Researcher: The target is a CRM domain-containing protein from Pyrodictiaceae.

Target sequence: MRVDLKRLKEIVQQGPADVIIGKNGLSEGVIREIDRRLKEKGVIKVKALRSAIAVTGLDRKTLARRVAELVNARLLDVRGRTFVLFRYEDYVRAHGGGETPNSGYKARGVSGGERAGRRWSQRLRYPRTS

Starting minibinder: SPETEEDLEDFKIYVLMKLSQAGGFLSDEDKERAIREFLDENGYEPGSIAYQILAEIFRRYLRERFQ

Every structure and outcome here is computed, and none is measured.

How does changing binder aspartate 10 to glutamate rank against the starting baseline?

Modeller: The baseline is predicted to bind far more strongly. Both side chains reach from helix 1 to touch target Lys47 and Leu49 and form salt bridges with Lys47 and Arg81. Elsewhere, packing is gained on target Val19 but lost on Pro16, Gly22 and Arg81, so the extra length may shift the binder.

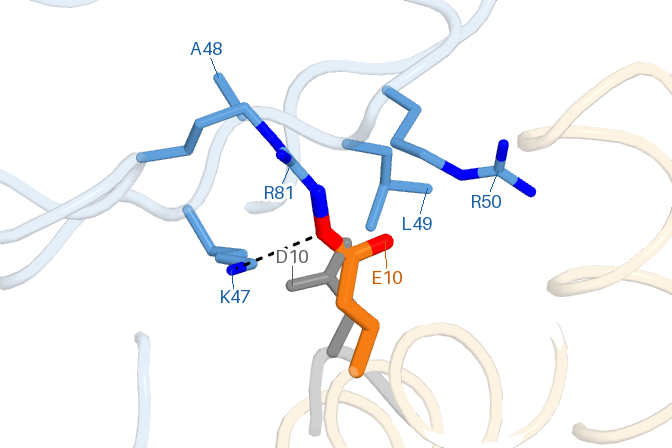
Aspartate 10 (gray) to glutamate (orange), with target residues including Lys47, Leu49 and Arg81 in blue. Only one of the repeated predictions is pictured each time, with dashes for its possible hydrogen bonds; the description keeps to bonds found in a majority of the models.

Researcher: Is binder glutamate 41 to methionine a gain, a loss or a wash?

Modeller: A predicted gain, and the new baseline. This helix 2 residue trades contact with target Gly22 and Leu49 for Ile20, keeping its backbone hydrogen bonds to Lys23 and Ser51. A nonpolar chain plausibly suits Ile20, at least in this design.

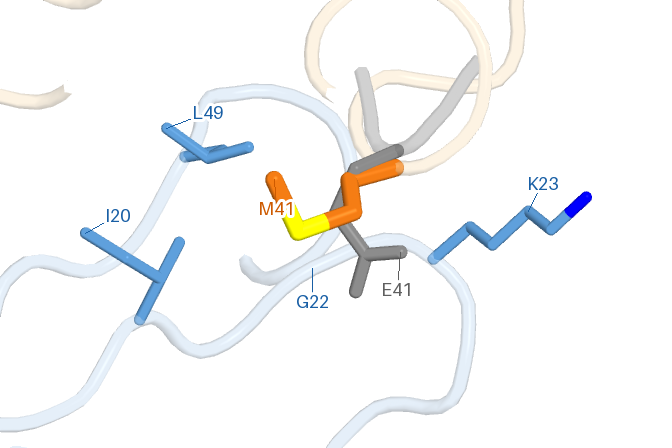
Glutamate 41 to methionine, near target Ile20, Gly22, Lys23 and Leu49.

Researcher: Does binding go up, go down or stay flat with binder glutamate 6 to tyrosine plus glycine 43 to aspartate?

Modeller: Sharply down, in the prediction. Binder Glu6 lies against target Arg50 and pairs with Arg81, while Gly43, in a loop, grazes target Lys23 and Ser51. The variant cannot be placed reliably, so its contacts are unknown and neither change can be singled out.

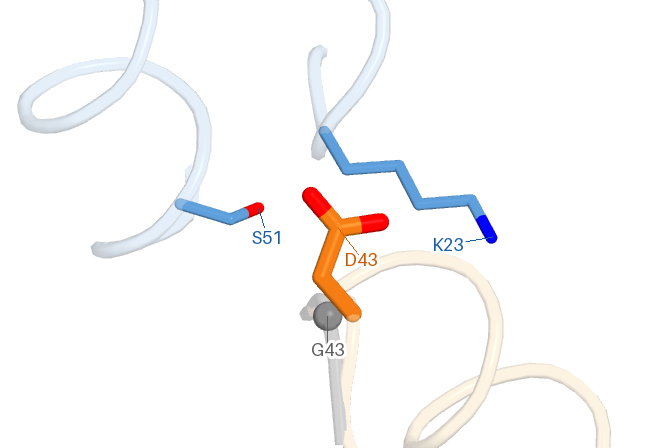
Glycine 43 to aspartate, overlaid on the earlier pose near target Lys23 and Ser51.

Researcher: Stronger or weaker with binder asparagine 42 to glutamate?

Modeller: Stronger, as modelled, and it carries forward. This helix 2 position keeps its contact with target Leu49 and its hydrogen bonds to Ser51 and the backbone of Arg50 and Ser51. It now also rests against Arg50, perhaps through its longer reach.

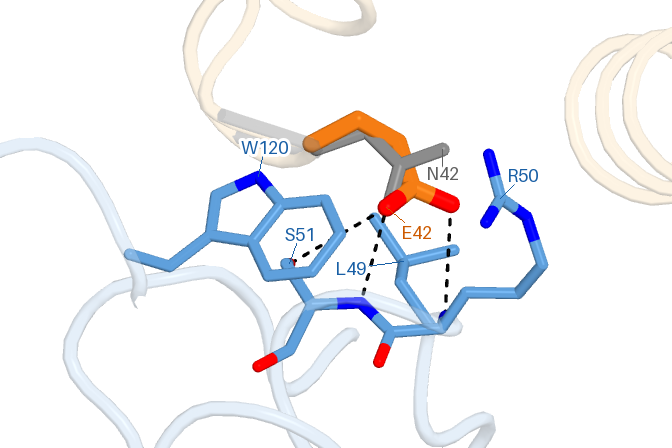
Asparagine 42 to glutamate, with the old binder overlaid on the new pose near target Leu49, Arg50 and Ser51.

Researcher: Would binder isoleucine 13 to aspartate plus leucine 16 to aspartate leave binding unaffected?

Modeller: No, predicted binding rises, and both helix 1 changes join the baseline. Binder Asp13 keeps isoleucine's contact with target Lys47 and adds a salt bridge, while Asp16 largely gives up leucine's packing on target Pro16. Elsewhere, packing appears on target Val19 and Gly22, and binder Glu42 stops packing against target Arg50. The new charge pair is a plausible cause, but no design isolates it.

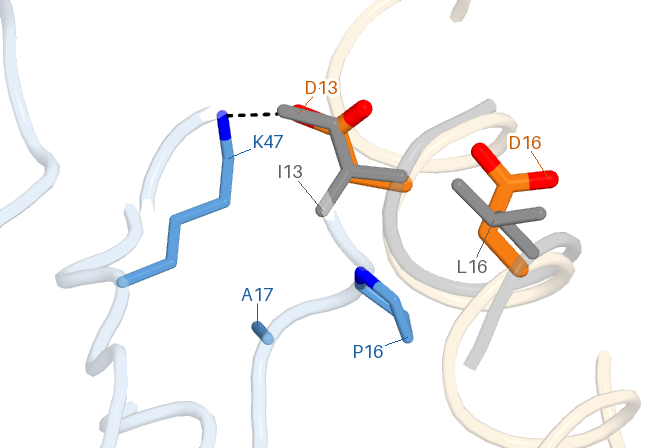
Isoleucine 13 and leucine 16 to aspartate, near target Pro16, Ala17 and Lys47.

Researcher: If I pass over binder methionine 41 back to glutamate, do I miss a better design?

Modeller: No, it is expected to bind about equally, so Met41 stays. Glutamate loses the packing methionine now has on target Ile20, Gly22 and Leu49, but keeps the backbone hydrogen bonds and adds a bond to the Lys23 backbone, which may compensate. Methionine's earlier advantage seems to depend on the surrounding design.

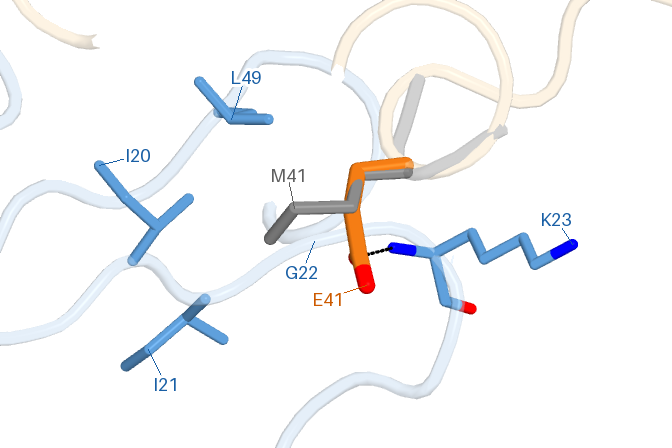
Methionine 41 to glutamate, near target Ile20, Gly22, Lys23 and Leu49.

Researcher: Which ranks higher, the baseline or binder glutamate 6 to tryptophan with tyrosine 14 to phenylalanine?

Modeller: The baseline, by a wide predicted margin. There, binder Glu6 pairs with target Arg81, and Tyr14, also on helix 1, lies against target Ile20. The changes remove a charge and a hydroxyl and add bulk, but without a trustworthy structure for the variant, the cause stays open.

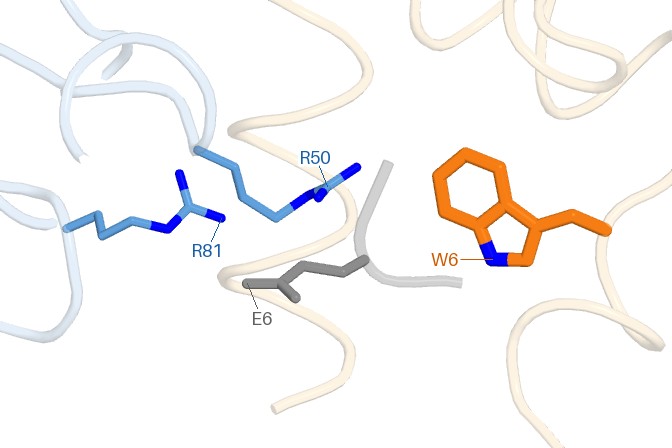
Glutamate 6 to tryptophan, overlaid on the earlier pose near target Arg50 and Arg81.

Researcher: A quick check on binder aspartate 7 to glutamate: gain, loss or wash?

Modeller: A predicted wash, so Asp7 remains. Either acid forms a salt bridge from helix 1 to target Arg50. That arginine gains a salt bridge with binder Glu6 and loses a hydrogen bond with binder Tyr44, which may balance out.

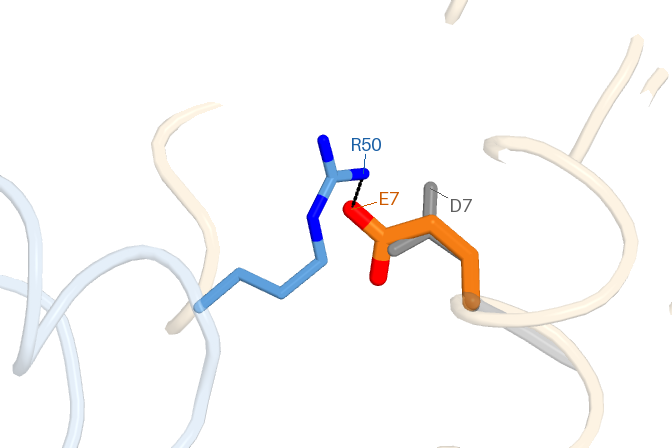
Aspartate 7 to glutamate, beside target Arg50.

Researcher: Up, down or flat for binder phenylalanine 38 to arginine?

Modeller: Computed binding goes far down. Both residues touch target Leu49 from helix 2, but a charged group probably suits that nonpolar neighbour poorly. Other binder residues also lose packing on target Val19, Gly22 and Lys47.

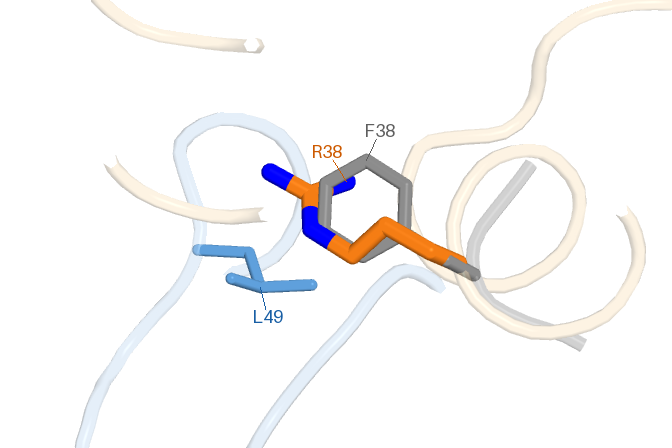
Phenylalanine 38 to arginine, beside target Leu49.

Researcher: Is the binder stronger or weaker with aspartate 10 to phenylalanine and methionine 17 to arginine?

Modeller: Much weaker, by prediction, and with no dependable placement on the target. The design removes the acid that pairs with target Lys47 and Arg81, and puts a charge where helix 1 meets nonpolar target Ala17, Val19 and Ile20. Either could be costly.

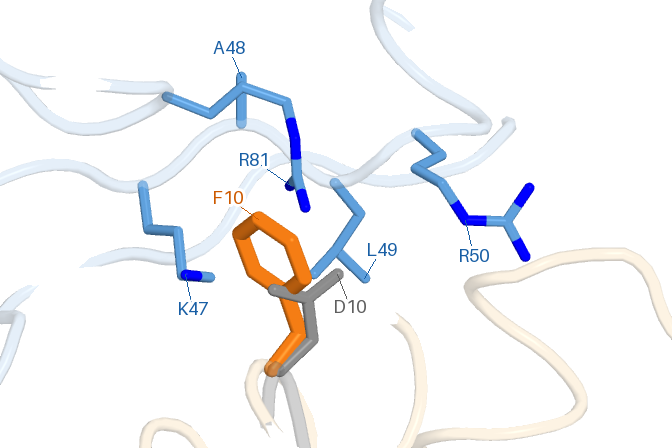
Aspartate 10 to phenylalanine, overlaid on the earlier pose near target Lys47, Leu49 and Arg81.

Researcher: Is binding unaffected by binder aspartate 10 to tryptophan alone?

Modeller: No, it is predicted to drop steeply. The ring spreads over target Lys47, Ala48, Leu49 and Arg81, but aspartate's salt bridges vanish, and binder Glu42 loses a hydrogen bond to target Ser51. Since glutamate also fares badly here, the site seems to need both negative charge and a short side chain.

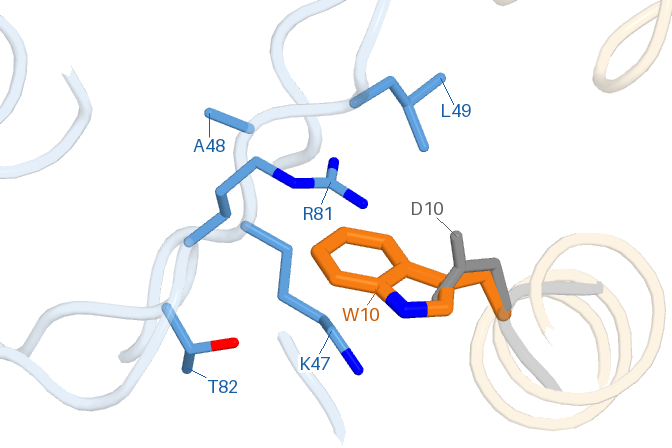
Aspartate 10 to tryptophan, with the old binder overlaid on the new pose near target Lys47, Ala48, Leu49 and Arg81.

Researcher: I'm tempted to skip binder glutamate 42 to glutamine. Would I miss a better design?

Modeller: No, modelled binding is about the same, and Glu42 stays. Glutamine keeps the hydrogen bonds to target Arg50 and Ser51 and rests against Leu49 and Arg50. That suggests the earlier gain over asparagine owes more to length than to charge.

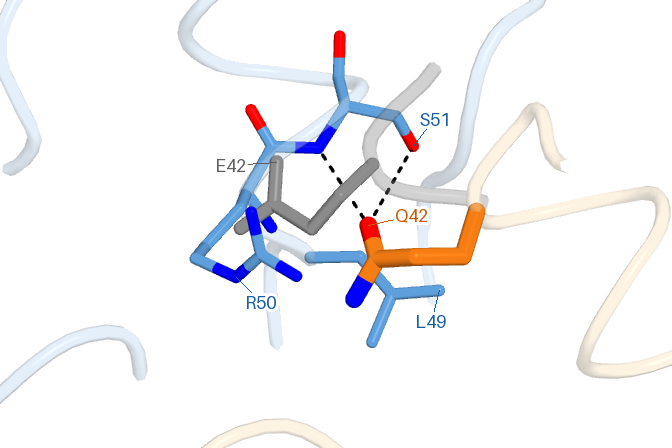
Glutamate 42 to glutamine, near target Leu49, Arg50 and Ser51.

Researcher: How does binder glutamate 3 to aspartate rank against the baseline?

Modeller: They look equivalent in the prediction, so Glu3 is kept. Both acids touch target Arg50 from early in helix 1, where the difference in length appears unimportant.

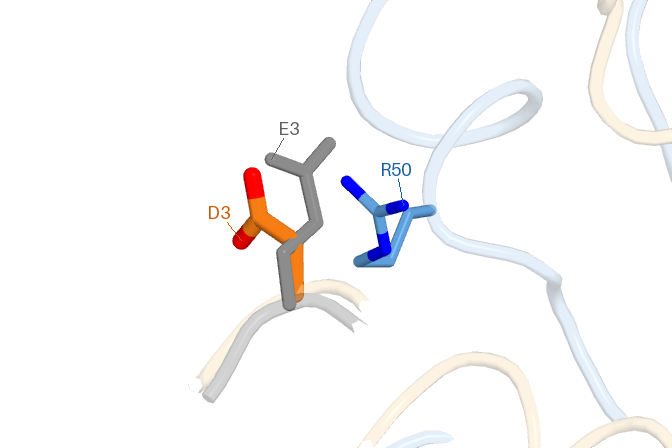
Glutamate 3 to aspartate, beside target Arg50.

Researcher: Gain, loss or wash for binder phenylalanine 38 to leucine with methionine 41 to leucine?

Modeller: A computed wash, leaving the baseline unchanged. Both leucines contact target Leu49. Binder Leu41 keeps the backbone hydrogen bonds but loses packing on target Ile20 and Gly22. In this pairing at least, position 38 seems to manage with a nonpolar side chain that has no ring.

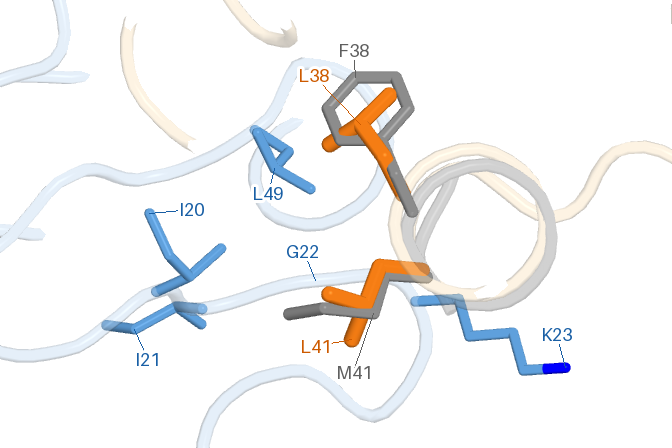
Phenylalanine 38 and methionine 41 to leucine, near target Ile20, Gly22, Lys23 and Leu49.

Researcher: Does binder isoleucine 49 to proline send binding up or down, or leave it flat?

Modeller: Flat, as predicted, and Ile49 stays. Neither residue makes lasting contact with the target from helix 3. Proline can disrupt a helix, but no cost shows here.

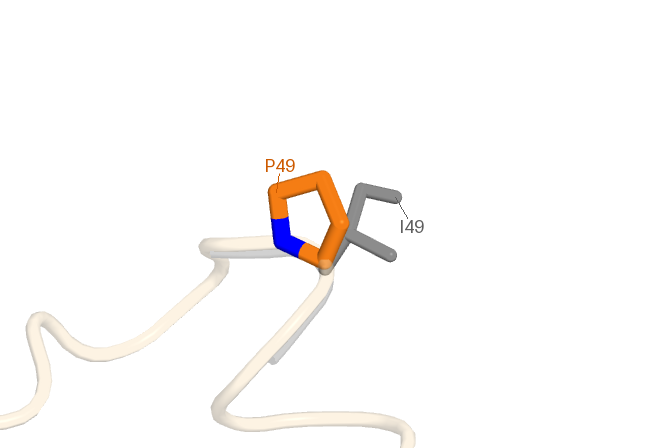
Isoleucine 49 to proline, with no target residue close enough to draw.

Researcher: Stronger or weaker with binder glutamate 6 to valine and glycine 43 to glutamate?

Modeller: Predicted to be far weaker, with no reliable bound structure. Valine cannot replace the salt bridge to target Arg81, and glutamate may strain the glycine's loop near target Lys23. Every design that replaces binder Glu6 fares badly, but each carries a second change, so its importance remains an inference.

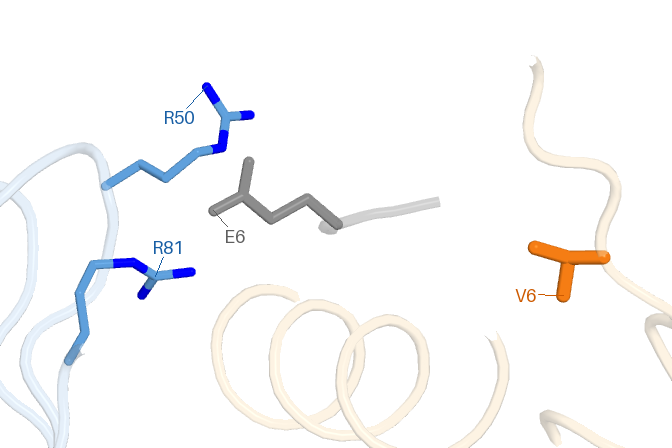
Glutamate 6 to valine, overlaid on the earlier pose near target Arg50 and Arg81.

Researcher: Which design ranks best overall?

Modeller: The one combining isoleucine 13 to aspartate, leucine 16 to aspartate, glutamate 41 to methionine and asparagine 42 to glutamate. It is predicted to bind far better than the start, with a confidently modelled interface.

Its sequence: SPETEEDLEDFKDYVDMKLSQAGGFLSDEDKERAIREFLDMEGYEPGSIAYQILAEIFRRYLRERFQ

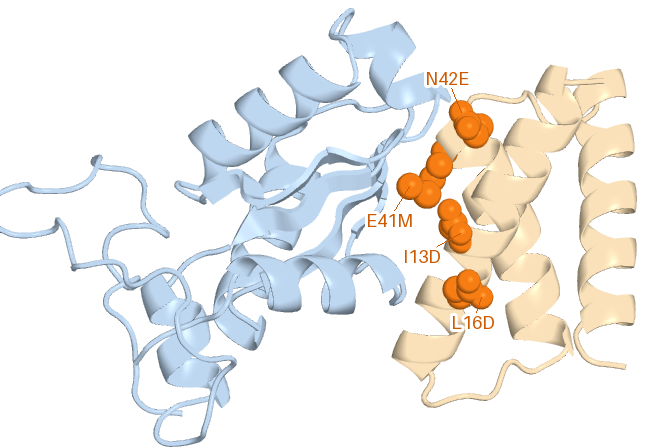
The final complex, with the target pale blue, the binder pale orange and side chains that differ from the start as orange spheres.

Researcher: What does this target want from a binder?

Modeller: The predictions favor acids facing its basic residues. Binder Asp10 pairs with target Lys47 and Arg81, and neither a longer acid nor tryptophan substitutes for it. Around it, binder Glu6, Asp7, Asp13 and Asp40 pair with target Arg81, Arg50, Lys47 and Lys23, respectively. Either acid serves at binder positions 3 and 7.

They also favor nonpolar packing, with binder Tyr14 and Met17 over the patch around target Ile20, and binder Phe38 against target Leu49. Binder position 41 keeps its backbone hydrogen bonds with varied side chains, while position 42 prefers the reach of glutamate or glutamine toward target Arg50 and Ser51.

They argue against arginine at binder position 38 and against enlarging Asp10. Replacing binder Glu6 or Gly43, or putting arginine at position 17, also looks risky, though that evidence comes only from paired changes.